Engineer: The target is a BON domain-containing protein from Micromonosporaceae, possibly just one domain of it: MIIDQHVESELHQLLIEDERIAEQGIRVVRTEDGVSLVGEVESADRRDLICQVIAEAFPELPVHCNIGLTRVHEPQDVEEL

The starting antibody Fv, numbered sequentially along each chain, is: VH: QVQLVQSGAEVKKPGESVKVSCKASGYTFTDYAIHWVRQAPGQGLEWMGWINLRNDRIQYNEKFKGRVTITADKSTSTAYMELSSLRSEDTAVYYCARLGYYDAYWGQGTTVTVSS VL: DIQMTQSPSSLSASVGDRVTITCKASQNVLSLLAWYQQKPGKAPKLLISSADRLGSGVPSRFSGSGSGTDFTLTISSLQPEDFATYFCQQHYRSPRTFGQGTKVEIK

The two are predicted to dock like this:
Amino acid sequence: MIIDQHVESELHQLLIEDERIAEQGIRVVRTEDGVSLVGEVESADRRDLICQVIAEAFPELPVHCNIGLTRVHEPQDVEEL
Amino acid sequence: QVQLVQSGAEVKKPGESVKVSCKASGYTFTDYAIHWVRQAPGQGLEWMGWINLRNDRIQYNEKFKGRVTITADKSTSTAYMELSSLRSEDTAVYYCARLGYYDAYWGQGTTVTVSS
Amino acid sequence: DIQMTQSPSSLSASVGDRVTITCKASQNVLSLLAWYQQKPGKAPKLLISSADRLGSGVPSRFSGSGSGTDFTLTISSLQPEDFATYFCQQHYRSPRTFGQGTKVEIK
């Protein structure tokens, strides 16, 4: 499938305007065969939702879901009993 | 050239099931989704669901959930739609389609008639 | 589900007329709205995708416009082969939903 700037523009609009997503920090990067979504979100569930919403609207578009997770904080001291 | 060829017409009784096939040719089958759409006589179009053959994800229209099953055989480039517990209101032409950004390709349609 | 409502349900027109059909979505569909043409006994044919993108091989007399909830299909100069039923379809969310159709007839 050929990816042109109209498809990229619609993807970007979807990422910003879809009320389930509303993410401004996710970039759409063209790849050889599709697109890669790049950025960070707070949870794996949110990453999976974003990639699902894209796949729902653009089912023929190869989407590489390269969205990272915001780093969880380091392990805390073991609570003593 | 892209072609979707569906199985032939079916006559069924209420309570039975029907399975319609859709053989794809002229493109890489696993790169695209296949949608199923039906049209009752004199009526509009109704989306039933799709299978994304790239990742095997399936979505159904909730209206048909529990009665519709969409599958595919990648080795034969064939998609299937099975509708169970048929009712007279399921009488329709059933289409498979590959829907893209610039082009759409539809099968010829399969008439399913449900009568007692 | 996103309901798609077309206006008018039918119209009569002469060859050469400008024809306008509207489609209203019950929710924002961004610009992810397609227009199809269907003739009796035939599968639908894509005319417009993404509100305003002309389908491959579709004559330039067909055009689409709109975004959000309000969309328009225009045929700038109606031809004999354009007498058909037209419907919109949102391709933003599942389930995909179609308008009820607009039948264009010869006056």

Where is the site?

Analyst: It spans two helices and nearby loops, where acidic D4, E10, D18 and E56 surround nonpolar V7, L14 and F58. All structures and binding outcomes here are computed, not measured.

Engineer: The first round mutates heavy-chain N to S at position 52, R to K at 57 and Y to V at 101, plus light-chain R to Y at 96. Does it beat the starting design?

Analyst: No, it's predicted to bind less well. The pose shifts, losing heavy-chain Y101's packing against target M1, V7 and F58, and the hydrogen bonds from heavy-chain N52 and light-chain R96 to the target backbone.

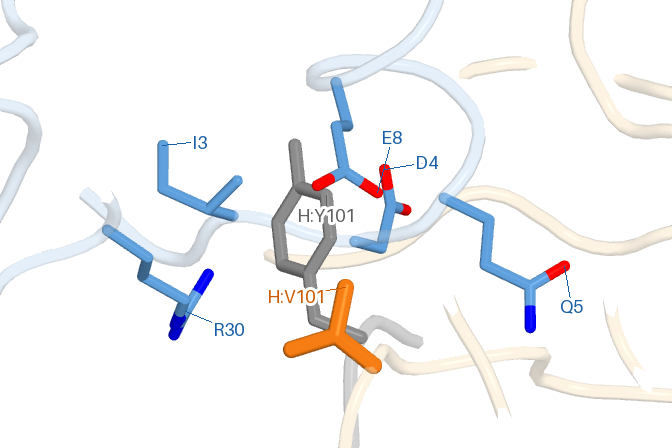
Heavy-chain Y to V at position 101, the old binder overlaid on the new pose, with the old side chain gray, the new orange, and target residues including D4 and Q5 blue. Dashes in these pictures mark polar contacts in a single prediction; a bond that most other predictions lack is treated as absent in the text.

Engineer: Do heavy-chain R to E at position 54 and Y to N at 101, with light-chain Y to N at 92 and R to Y at 93, hurt?

Analyst: Yes, severely, the predictions suggest. No reliable pose emerges. Losing two packing tyrosines and two arginines against an acidic surface could explain it.

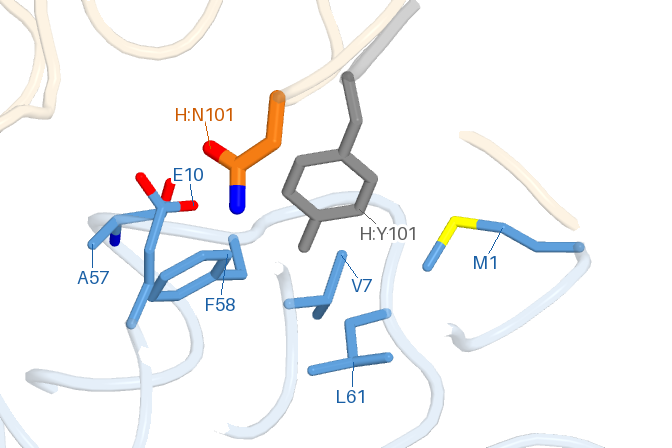
Heavy-chain Y to N at position 101, overlaid on the earlier pose, with target M1, V7 and F58.

Engineer: Is binding lost with heavy-chain R to K at position 54, plus light-chain L to F at 30 and S to R at 50?

Analyst: No, predicted binding is preserved, and the incumbent stays. Light-chain F30 adds target Q13 to its packing and R50 pairs with target D4, but heavy-chain N52 and Y102 lose hydrogen bonds, perhaps offsetting the gains.

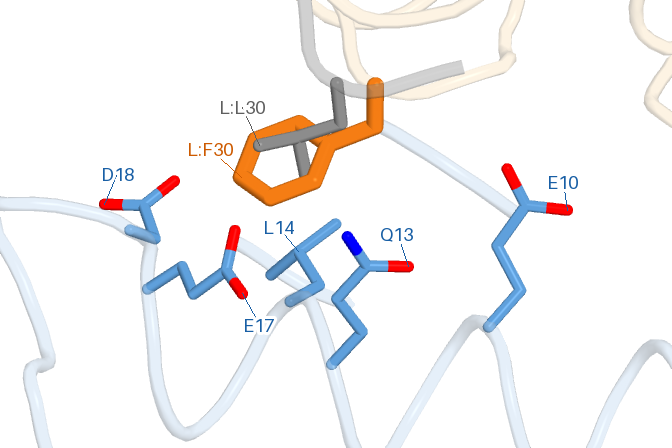
Light-chain L to F at position 30, with target Q13, L14 and E17.

Engineer: How does heavy-chain L to Y at position 99 change binding?

Analyst: It erodes predicted binding. Either CDR-H3 residue only grazes target E60, and contacts elsewhere both come and go, leaving the cause unclear.

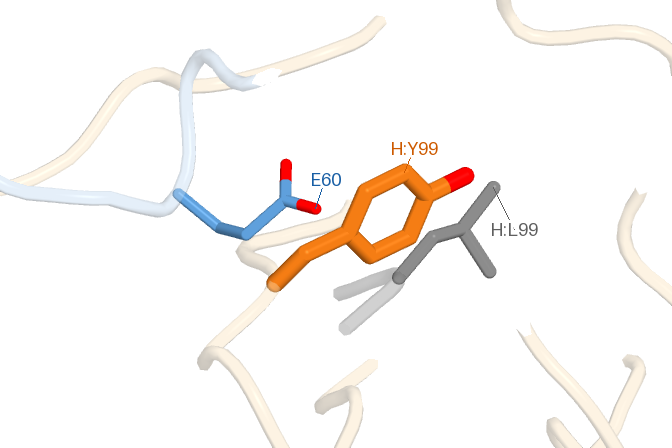
Heavy-chain L to Y at position 99, with target E60.

Engineer: True or false: light-chain R to G at position 93 changes little.

Analyst: False; computed binding deteriorates sharply, leaving no dependable pose. This CDR-L3 arginine forms salt bridges with target D18 and E19, despite neighboring target R20. Glycine removes the charge and may loosen the loop.

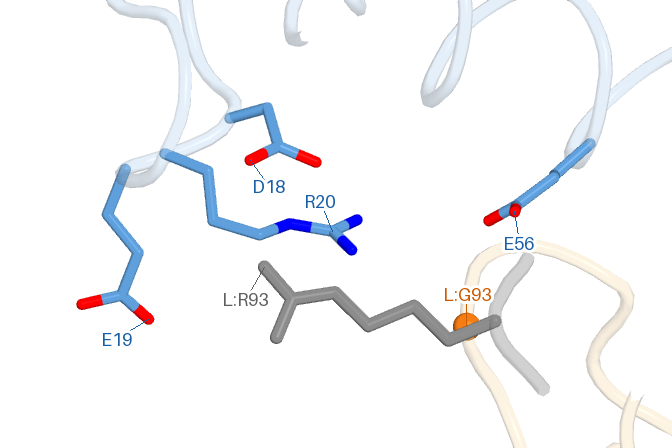
Light-chain R to G at position 93, with target D18, E19 and R20.

Engineer: Does heavy-chain Y to L at position 102 make a better binder?

Analyst: No, a poorer one in the model. Tyrosine hydrogen-bonds to target D4; leucine's side chain cannot, and merely brushes M1 and I2.

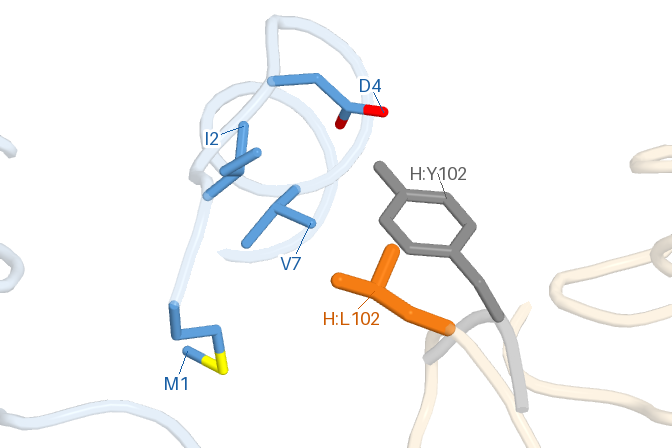
Heavy-chain Y to L at position 102, with target M1, I2 and D4.

Engineer: Is heavy-chain L to Y at position 99, with light-chain S to P at 31 and R to Q at 96, likely to hurt?

Analyst: Yes, predicted binding falls steeply, with no credible pose. Light-chain R96's bond to target E56's backbone may matter, or proline may distort CDR-L1; the effects are inseparable.

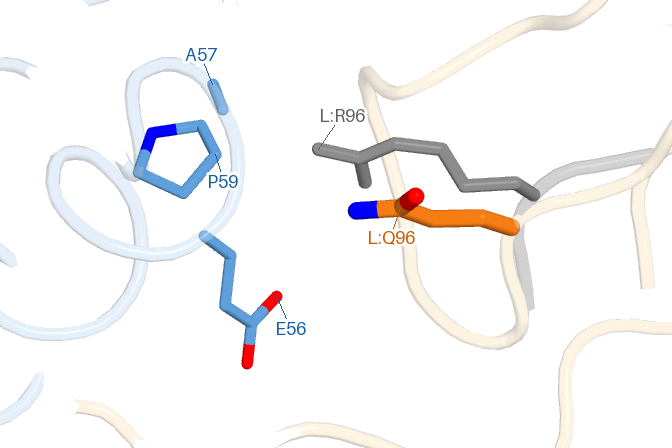
Light-chain R to Q at position 96, with target E56 and A57.

Engineer: Is binding lost with light-chain Y to Q at position 92?

Analyst: Yes, modelled binding declines. Glutamine keeps the hydrogen bond to target D18 but loses the packing against L14, suggesting the ring matters. The starting design remains the incumbent.

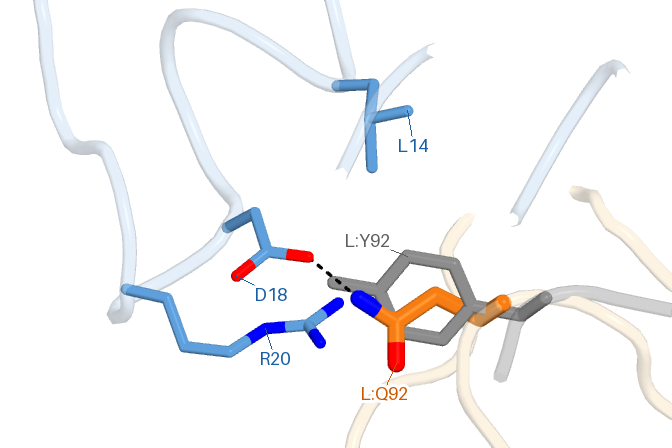
Light-chain Y to Q at position 92, with target L14, D18 and R20.

Engineer: What comes of heavy-chain A to V at position 33 and L to Y at 99, with light-chain L to I at 30 and D to S at 52?

Analyst: They boost predicted binding, and all carry forward. Heavy-chain V33 packs against target P59 and E60, where alanine scarcely reaches, and light-chain I30 adds target Q13. Light-chain S52 makes no lasting contact, and heavy-chain Y99 alone is unfavorable. Fuller packing may explain the gain, but no mutation earns individual credit.

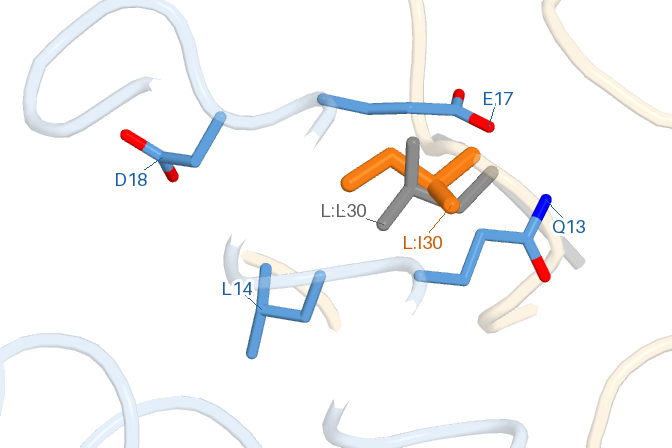
Light-chain L to I at position 30, with target Q13, L14 and E17.

Engineer: True or false: heavy-chain Y to N at position 102 changes little.

Analyst: True, as predicted, so the incumbent keeps tyrosine. Asparagine trades the target D4 contacts for a hydrogen bond to I2's backbone. Given leucine's result, hydrogen bonding may matter more here than bulk.

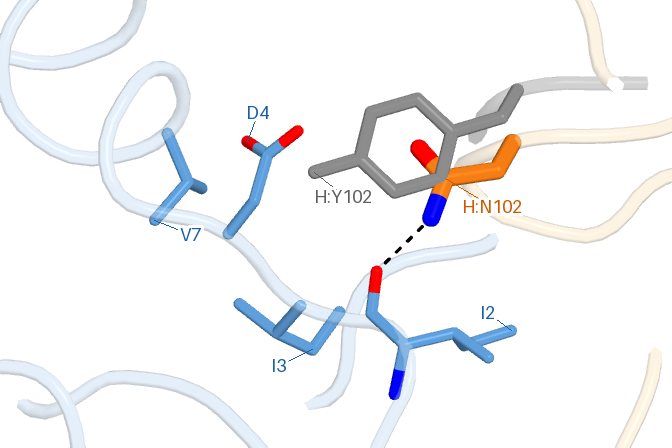
Heavy-chain Y to N at position 102, with target I2 and D4.

Engineer: Do heavy-chain Y to W at position 32 and R to Q at 57, with light-chain S to I at 31, beat the incumbent?

Analyst: Yes, this is the better predicted binder and becomes the incumbent. Light-chain I31 lies against target E10 and Q13, where serine only skims Q13. Neither new heavy-chain residue holds a contact, so isoleucine is a plausible but unproven cause.

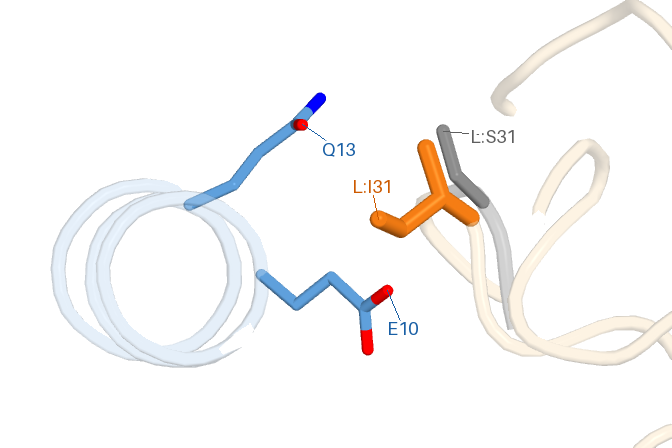
Light-chain S to I at position 31, with target E10 and Q13.

Engineer: Is light-chain S to V at position 94 likely to hurt?

Analyst: No, it's expected to help, and joins the incumbent. Valine keeps the backbone hydrogen bond to target E56 and adds packing, probably because even glutamate offers nonpolar carbons.

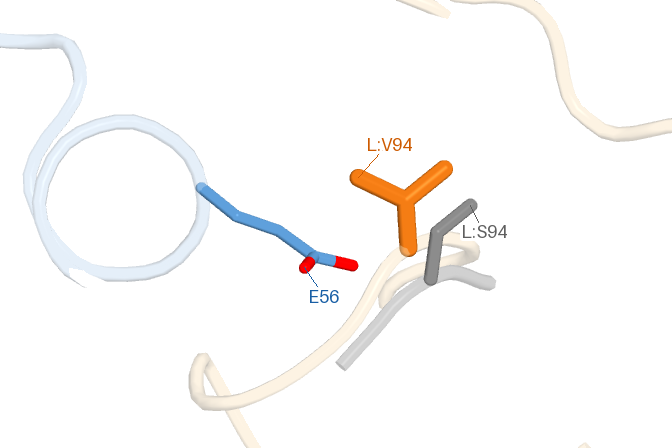
Light-chain S to V at position 94, with target E56.

Engineer: Is binding lost with heavy-chain Y to L at position 101, plus light-chain R to G at 53, Y to P at 92 and R to S at 93?

Analyst: Yes, predicted binding drops drastically, and no pose is convincing. The mutations remove both tyrosines' packing and hydrogen bonds, along with salt bridges from light-chain R53 to target E10 and from R93, now to E56.

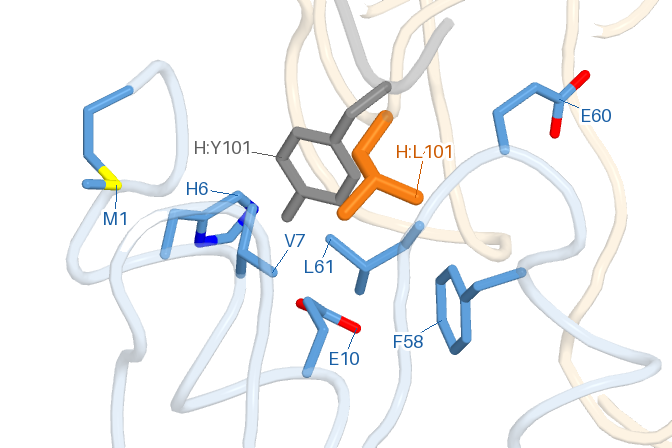
Heavy-chain Y to L at position 101, with target V7, E10, F58 and L61.

Engineer: How do heavy-chain R to L at position 54 and Y to H at 102, with light-chain L to G at 32, affect binding?

Analyst: They greatly erode computed binding. Heavy-chain L54 still meets target P62 but loses arginine's bonds to the P59 and E60 backbone, while H102 hardly reaches target D4. Light-chain G32 leaves target L14 and F58 without leucine's packing.

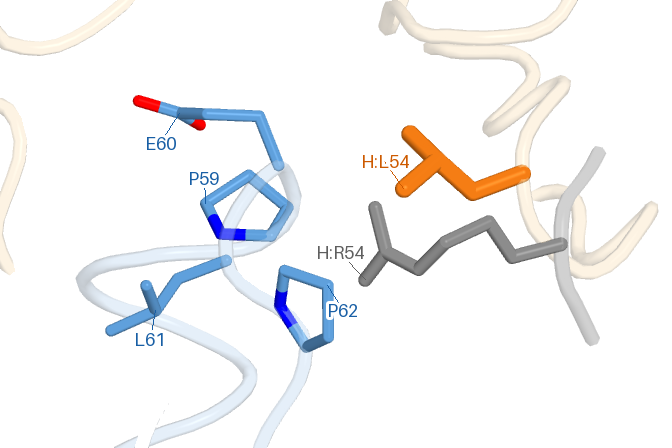
Heavy-chain R to L at position 54, with target P59, E60 and P62.

Engineer: True or false: heavy-chain Y to R at position 102, with light-chain L to N at 32 and R to Y at 93, changes little.

Analyst: False; predicted binding deteriorates. Heavy-chain R102 gains a salt bridge with target D4, apparently not enough: light-chain Y93 cannot pair with target E56, and polar N32 gives up the packing on target L14 and F58.

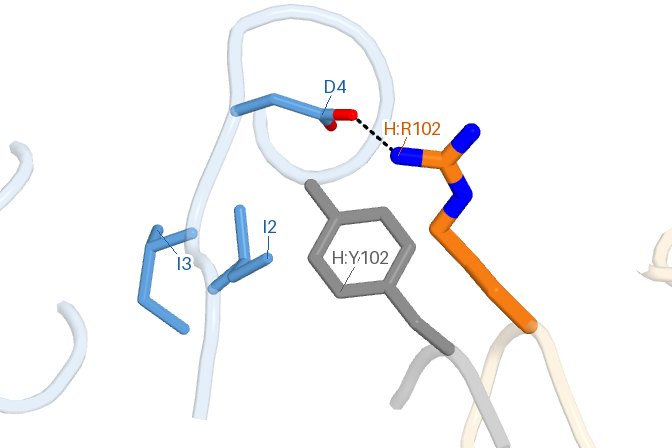
Heavy-chain Y to R at position 102, with target I2, I3 and D4.

Engineer: Which design is best overall?

Analyst: The incumbent from round twelve, predicted to bind far better than the start, with a confidently modelled interface: VH: QVQLVQSGAEVKKPGESVKVSCKASGYTFTDWVIHWVRQAPGQGLEWMGWINLRNDQIQYNEKFKGRVTITADKSTSTAYMELSSLRSEDTAVYYCARYGYYDAYWGQGTTVTVSS VL: DIQMTQSPSSLSASVGDRVTITCKASQNVIILLAWYQQKPGKAPKLLISSASRLGSGVPSRFSGSGSGTDFTLTISSLQPEDFATYFCQQHYRVPRTFGQGTKVEIK

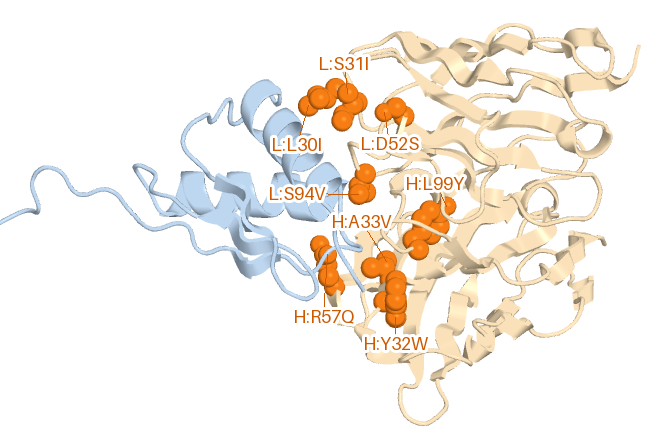
The final complex, target pale blue and binder pale orange, with side chains that differ from the start as orange spheres.

Engineer: What does this target want?

Analyst: The predictions favor nonpolar cover with polar anchors. Light-chain I30, I31, L32 and Y92 cover the target's helix from E10 to E17 and adjoining D18, while light-chain V94 meets target E56. Heavy-chain Y101 packs against target V7 and F58, V33 and W50 against P59, and position 102 suits a hydrogen bonder such as tyrosine or asparagine.

Light-chain arginines at 53 and 93 pair with target acids, while light-chain R96 and heavy-chain N52 and R54 bond to the target backbone. The predictions discourage removing light-chain R93's charge or Y92's ring and, on evidence from combined mutations only, shrinking heavy-chain Y101 or replacing light-chain L32 with something small or polar.